# Mutating a minibinder against a bacterial DNA-binding protein

Target, a bacterial DNA-binding protein: MTKAEIVEIISEKLGLTKKDIARVVDLFFEIIKEGLRSDEHIELRGFGTFEVKTREEREARNPKTGETVTVPKRKVPYFRPGKELKAISKMKIN

Starting minibinder: GKKKISRSRKLFLIKVMRKIMKVIEESDKISEEDRRELRKIKRKLNRAAENGEDIEDVIEKLRKFLKKRAKRNPLFKILYIILNLVLASQ

In silico complex, binder last:
Amino acid sequence: MTKAEIVEIISEKLGLTKKDIARVVDLFFEIIKEGLRSDEHIELRGFGTFEVKTREEREARNPKTGETVTVPKRKVPYFRPGKELKAISKMKIN
Amino acid sequence: GKKKISRSRKLFLIKVMRKIMKVIEESDKISEEDRRELRKIKRKLNRAAENGEDIEDVIEKLRKFLKKRAKRNPLFKILYIILNLVLASQ
Repeated sequence: MTKAEIVEIISEKLGLTKKDIARVVDLFFEIIKEGLRSDEHIELRGFGTFEVKTREEREARNPKTGETVTVPKRKVPYFRPGKELKAISKMKIN
Repeated sequence: GKKKISRSRKLFLIKVMRKIMKVIEESDKISEEDRRELRKIKRKLNRAAENGEDIEDVIEKLRKFLKKRAKRNPLFKILYIILNLVLASQ
């Protein structure tokens, strides 16, 4: 399922134009991206939390050259699933 | 006494409010009266951002602008919900 398909579904259910719904959907993602750039927590109740985590400096090996390189201390985007989403991992696997 | 918003959160809220106002400005369903009111809010926001002033009054003006129009315009209702979600997020 693509973003365009989601926009179409929402547009039909709410009786709003695809143009307006596309703008709202884009705004939603832009808010999340901007929140991450600003080191804000974006909590979406019933879904999860978007946040930034800090990863420490480490050594890694360049797979092309075999050389050891330093991966610097950095911030990474992170999604912390809420309990409803965590329940997926409790589904039986056959 | 107002609670002071951190500088980082203030900058984030300014950017969010600008994005919300851009969605409104690009809508075909905004009246000229609404455009005038939005321009006033936008000027206040830009002044507060430039001068390092508190943005709480601007937040409330945008929130009221959306709330007043939400019953008659579903786009403003959705934007009002989005703004309130962002404001409730800490």

All structures and outcomes here are computed predictions that no experiment has tested.

## I20T+P74R

Would ordering I20T+P74R give me a better binder than the baseline, the best design so far? No, an equivalent one is predicted. In the binder's first helix, T20 only grazes target L27, as I20 did. In its fourth helix, R74 keeps proline's contact with target L16, adds one with L14 and hydrogen bonds to the L14 backbone. Binder L75 also gains contact with target D20, while binder K19 leaves target L27. The starting design remains the baseline.

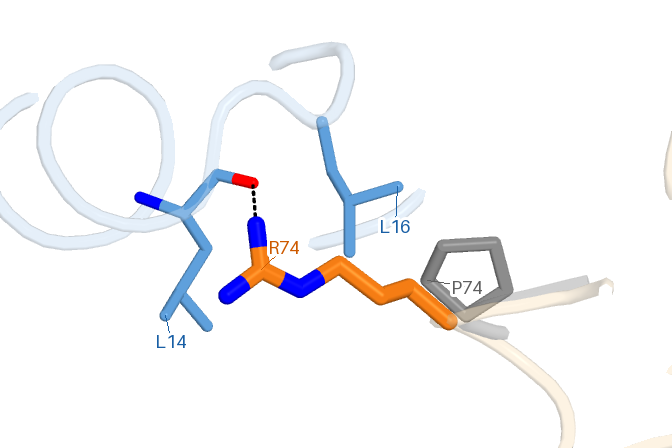
P74R beside target L14 and L16, with the old side chain gray, the new one orange and target residues blue. These views use one predicted model apiece and draw its polar contacts as dashes; the discussion ignores those that don't recur across predictions.

## P74D+L75V

So if I introduce P74D+L75V, does predicted binding go down? Yes, it drops. Binder D74 still rests on target L16, and V75 meets target D20, which leucine only brushed. Elsewhere, binder K19 leaves target L27, and binder E26 loses its salt bridge to target R23. That loss may matter, as may placing an acid beside a leucine. Neither mutation is kept.

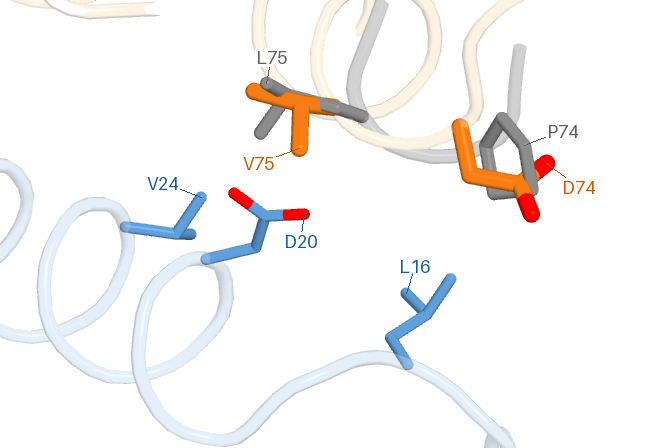
L75V and P74D with target L16, D20 and V24.

## F12H+L75Q

True or false: F12H+L75Q weakens binding. True, the mutant is predicted to be much weaker and has no reliable bound structure. Binder F12, in the first helix, lies against target E34, G35, E40 and I42. Histidine is smaller and more polar and may fill this site poorly, but L75Q also removes a hydrophobic side chain and could share the blame.

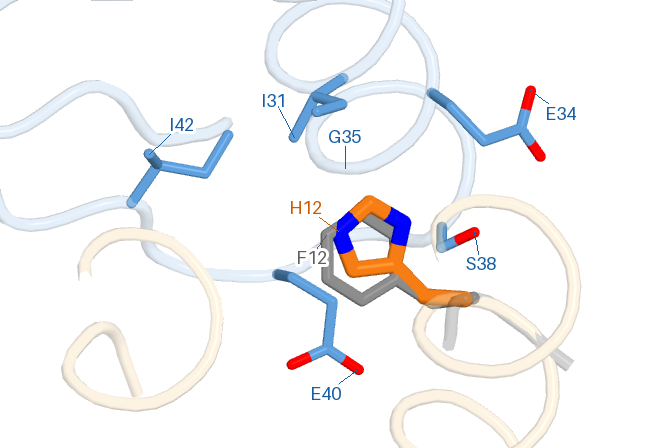
F12H among target I31, E34, G35, E40 and I42.

## K19Y+L75H

Gain, loss or no change from K19Y+L75H? A large predicted loss. In the baseline, binder K19 lies along target L27 and E30, while binder L75 skims target D20 and V24. Rigid rings may fit these places less well than the original side chains, though the mutant's placement is too uncertain to show a clash.

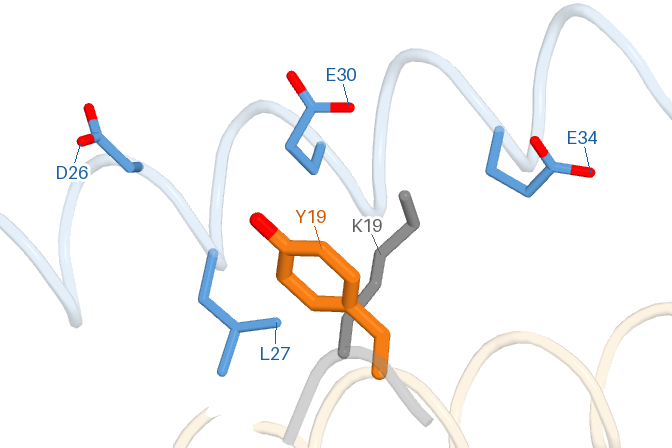
K19Y near target D26, L27, E30 and E34.

## F12K+E26S

Had the binder carried F12K+E26S, would it hold the target more firmly? No, far less firmly, by prediction, and no dependable complex emerges. Lysine at binder position 12 could in principle pair with target E34 or E40, but it lacks a ring's broad packing surface. Serine at binder position 26 cannot form the salt bridge to target R23, so two baseline interactions are at risk together.

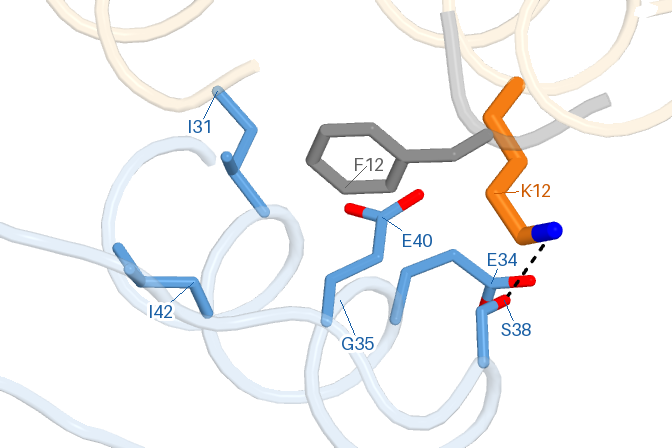
F12K with target I31, E34, G35, E40 and I42.

## F12M+K19F

Does the F12M+K19F mutant bind more tightly than the baseline? No, it is expected to bind far less tightly, and where it would sit is unclear. Methionine keeps binder position 12 hydrophobic but cannot offer a flat face to target G35 and I42. Phenylalanine at binder position 19 puts a ring where lysine lay along target L27 and E30. Either mutation could be responsible.

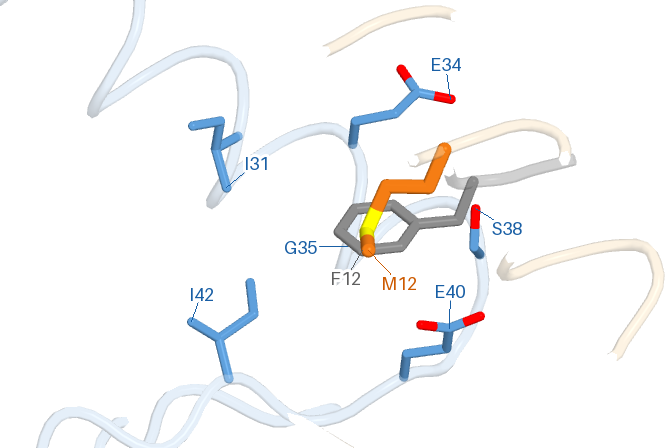
F12M with target I31, E34, G35, E40 and I42.

## P74M+L75Q

Would ordering P74M+L75Q get me a better binder? No, a far worse one is predicted, with no trustworthy structure for the complex. Methionine seems a reasonable partner for target L16, which binder P74 touches. L75Q has now appeared in two heavy losses, hinting that binder L75 matters more than its light contacts suggest, perhaps by supporting the binder's own fold.

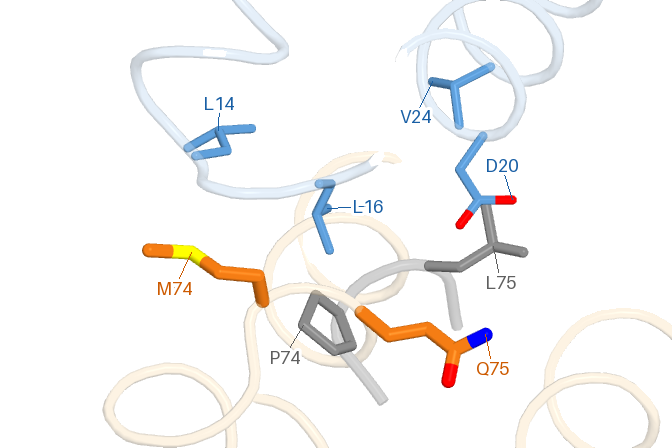
P74M and L75Q near target L14, L16, D20 and V24.

## F12D+E26H

So if I make F12D+E26H, does binding fall? Yes, it is predicted to fall steeply, leaving the binder without a well-defined position. Aspartate replaces the binder's ring with a short acid between target E34 and E40, where repulsion is likely. Histidine at binder position 26 also removes the negative charge that paired with target R23.

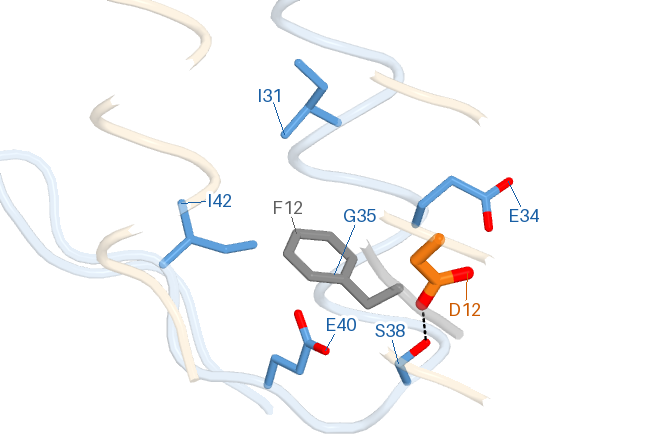
F12D with target I31, E34, G35, E40 and I42.

## R9M+D28E

True or false: R9M+D28E makes this a weaker binder. False; predicted binding barely shifts. In the first helix, binder M9 gives up arginine's salt bridge to target E40 but still lies against that residue and forms a backbone hydrogen bond with it. Binder S8 also bonds to E40, and binder S89 meets target I42 and E43, which may compensate. Binder position 28, in a loop, has no lasting target contact either way. The baseline stays.

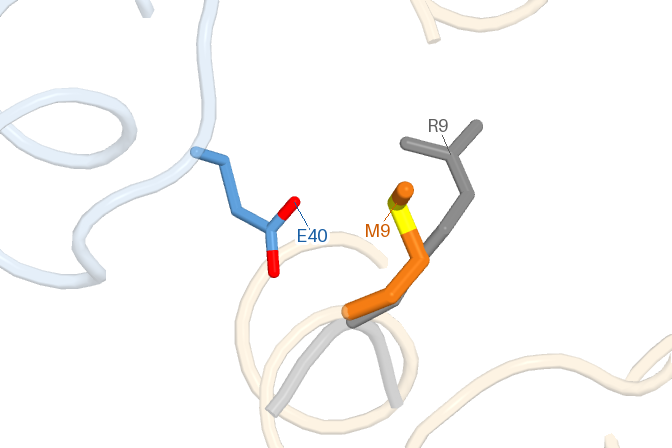
R9M beside target E40.

## K15R+K19I

Is K15R+K19I a gain, a loss or no change? A heavy loss is predicted, and the binder cannot be placed with confidence. Arginine preserves the charge that binder K15 uses to pair with target E34. That makes K19I the likelier culprit, since it sets a stiff, branched side chain by target L27 and E30, but this mutant cannot separate the two.

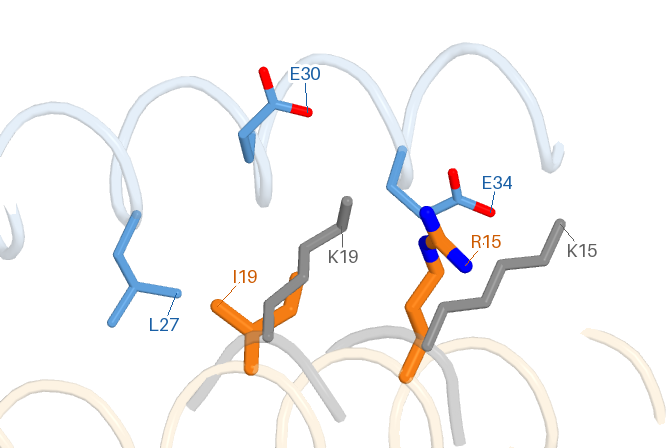
K19I and K15R near target L27, E30 and E34.

## R9M+V23I

Had R9M+V23I been chosen, would the binder grip more firmly? No, less firmly in the model. Binder M9 meets target E40 as it did in R9M+D28E. In the first helix, binder I23 adds target R23 to valine's contact with L27. Binder I82 also reaches target L27, while binder K15 stops packing against target E34. Since R9M was tolerated before, suspicion falls on V23I, though the contacts give no clear cause.

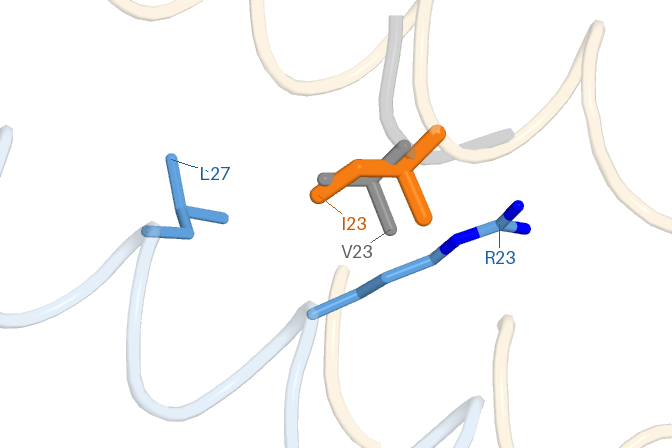
V23I with target R23 and L27.

## K15R+E26K

Does K15R+E26K bind more tightly than the baseline? No, about as tightly, according to the prediction. Binder R15 keeps both the packing and the salt bridge with target E34. Binder K26 loses the salt bridge to target R23 but keeps the backbone hydrogen bond and lies against that arginine, as binder V23 now does too. Tolerating a charge reversal suggests that this salt bridge is dispensable. Neither mutation carries forward.

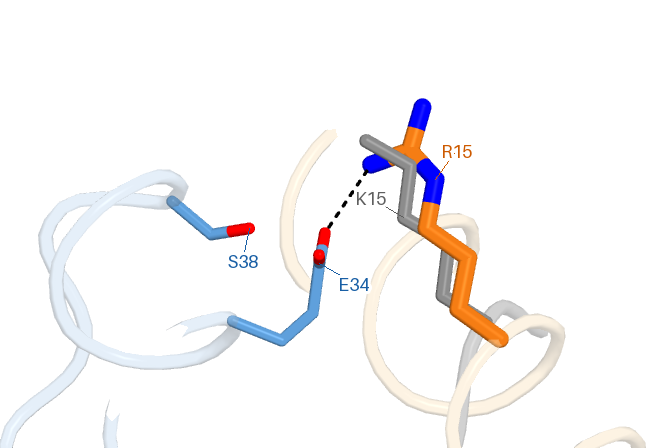
K15R near target E34 and S38.

## K15H+Q90E

Would I get a better binder by ordering K15H+Q90E? No, the prediction is a worse one. Binder H15 still touches target E34, but histidine is short and mostly uncharged, and the salt bridge disappears. At the binder's C-terminus, E90 only brushes target E40, as glutamine did. The lost charge pair is a plausible cause, though an added acid near E40 may contribute.

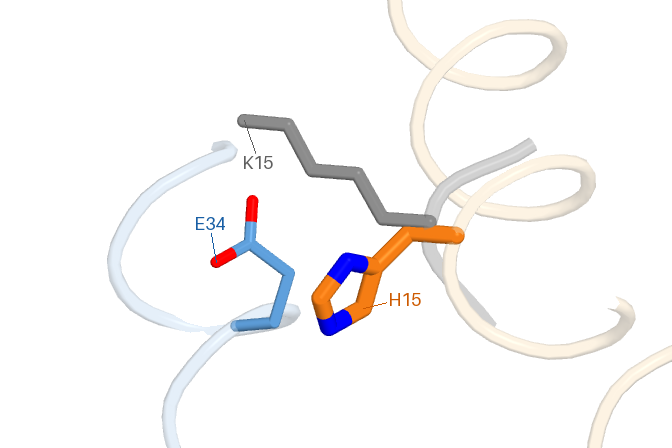
K15H beside target E34.

## F12W+P74K

So if I introduce F12W+P74K, does binding go down? No, it is predicted to go up. Binder W12 keeps phenylalanine's contacts with target E34, G35, E40 and I42 and adds a hydrogen bond to the backbone of target I31. Tryptophan can do both because its broad ring carries an NH donor. Binder K74 stays against target L16 and bonds to the L14 backbone.

Elsewhere, binder V23 gains contact with target R23, and binder K15 loses its packing on target E34 but retains the salt bridge. R74 made a similar bond to K74's without a net gain, which points toward W12, though neither mutation is tested alone. Both enter the baseline.

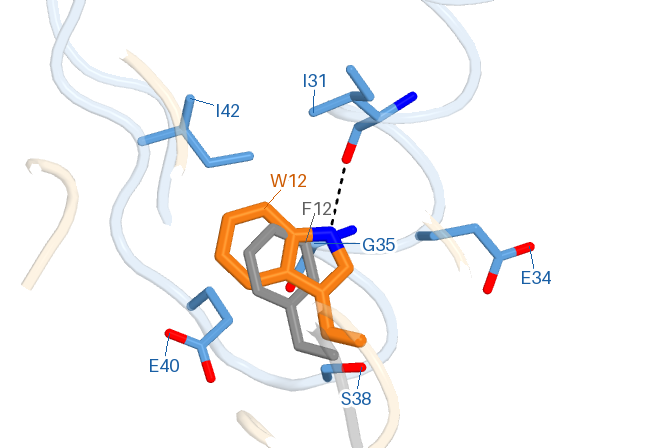
F12W among target I31, E34, G35, E40 and I42.

## K29S+L85M

True or false: K29S+L85M weakens the binder's hold. False, the predicted hold becomes stronger. Binder position 29 lies in a loop and makes no steady target contact before or after. In the fourth helix, M85 keeps leucine's contact with target L44 and also reaches F28. Methionine's longer, flexible chain probably suits this hydrophobic patch, although an indirect effect of S29 is possible. Both join the baseline.

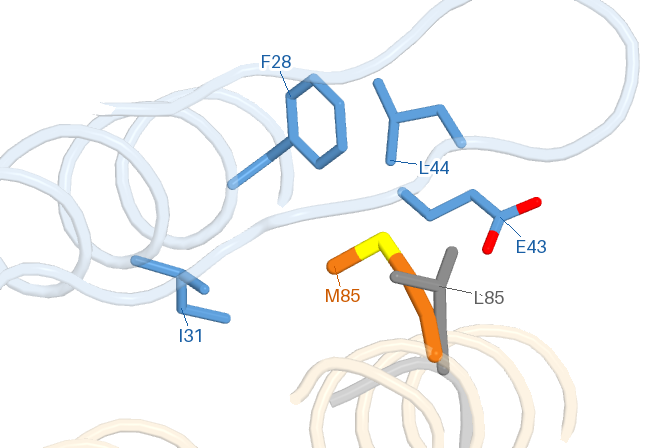
L85M with target F28, I31, E43 and L44.

## R9F+E26Q

Gain, loss or no change from R9F+E26Q? No real change is predicted. Binder F9 trades the salt bridge with target E40 for a backbone hydrogen bond while staying against it, and binder S8 bonds to E40 too. Binder Q26 replaces its salt bridge to target R23 with a hydrogen bond and keeps its other contacts there. Neutral interactions seem sufficient at both sites, and the baseline is unchanged.

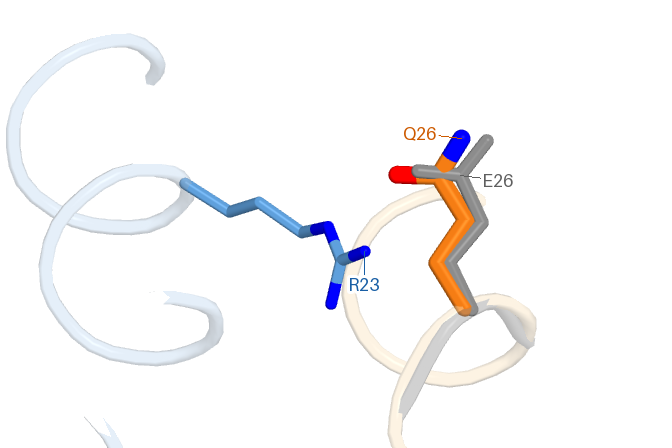
E26Q beside target R23.

## R9W+K15H

Had the baseline acquired R9W+K15H, would it hold on more firmly? No, it is predicted to hold far less firmly. Binder W9 and S8 engage target E40 much as in the R9F mutant, while binder H15 touches target E34 without a salt bridge. Both mutants containing K15H lose ground, suggesting that this charge matters. Removing two neighboring salt bridges at once, or tryptophan's bulk, might deepen the loss here.

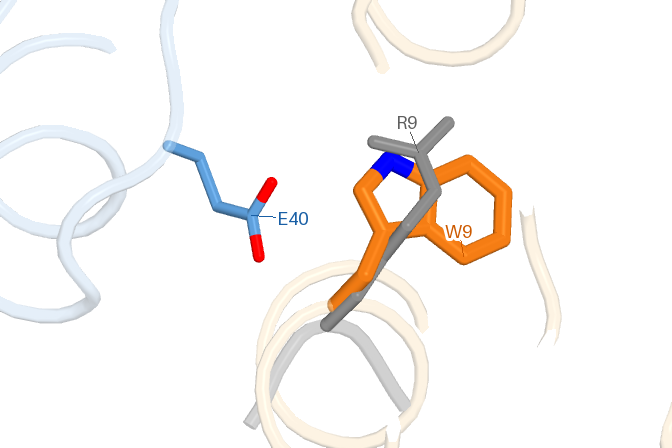
R9W beside target E40.

## K19G+I78L

Does the K19G+I78L mutant bind more tightly than the baseline? Yes, more tightly, by prediction. Binder G19 gives up lysine's packing against target L27 and E30, barely reaching L27, and binder I20 loses contact with L27 as well. In the fourth helix, I78 only skimmed target L14, L16, I21 and V24, whereas L78 settles against L14 and V24. Binder L75 also gains contact with target D20.

Leucine branches farther from the backbone and may fit this hydrophobic surface better. Glycine may let the helices settle, consistent with the losses when binder position 19 held tyrosine, phenylalanine or isoleucine. The credit cannot be divided, and both mutations are kept.

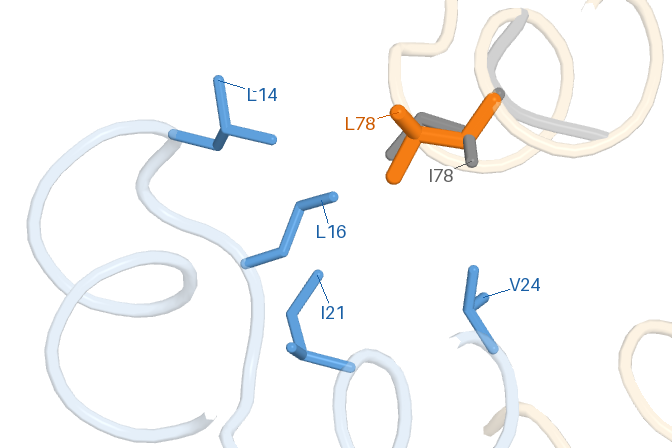
I78L with target L14, L16, I21 and V24.

## R9F+L11N

Would ordering R9F+L11N improve on the binder I have now? No, it is predicted to be equivalent. Binder F9 again packs against target E40 with a backbone hydrogen bond in place of the salt bridge. Binder S8 bonds to E40, and binder S89 gains a backbone hydrogen bond with target H41. Binder position 11, in the first helix, has no persistent target contact with either side chain. Neither mutation is adopted.

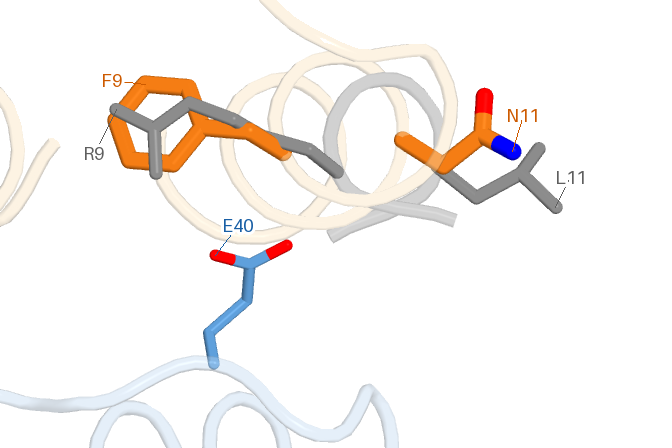
R9F and L11N, with target E40.

## What this target wants from a binder

The best design carries F12W+K19G+K29S+P74K+I78L+L85M. It is predicted to bind far better than the starting design, with a confidently modelled interface.

Final sequence: GKKKISRSRKLWLIKVMRGIMKVIEESDSISEEDRRELRKIKRKLNRAAENGEDIEDVIEKLRKFLKKRAKRNKLFKLLYIILNMVLASQ

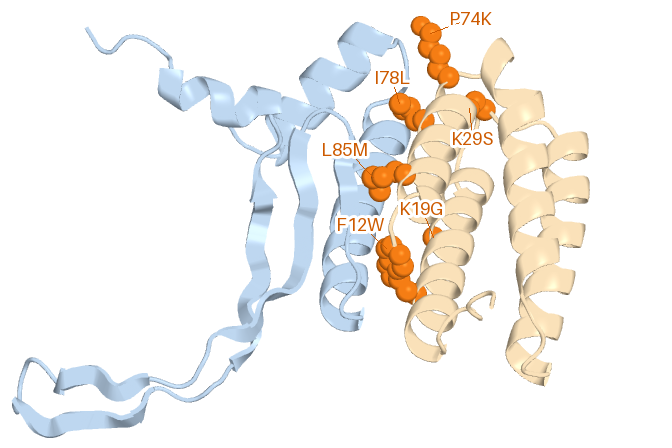
The final complex, with the target pale blue, the binder pale orange and side chains that differ from the start as orange spheres.

Because mutations came in pairs, preferences at single positions are inferences. In the binder's first helix, the predictions favor a large aromatic at position 12, especially tryptophan, against target I31, E34, G35, E40 and I42. They favor lysine or arginine at binder position 15 to pair with target E34, and they accommodate glycine at 19. Binder V16 covers target I31, and binder V23 meets target R23 and L27. Binder positions 9 and 26 are more forgiving and can give up their salt bridges to target E40 and R23.

In the fourth helix, the predictions favor hydrophobic side chains that reach the target: binder L78 against L14 and V24, and binder M85 against F28 and L44, with binder V86 on I31. Lysine at binder position 74 offers a hydrogen bond to the target L14 backbone. Binder S27 and S89 add hydrogen bonds to target D20 and the E43 backbone, respectively.

On the binder, the predictions argue against histidine, lysine, methionine or aspartate at 12, histidine at 15, and rings or isoleucine at 19. They also give reason to be wary of isoleucine at 23 and of aspartate or methionine at 74, and every mutant that replaces L75 fares worse.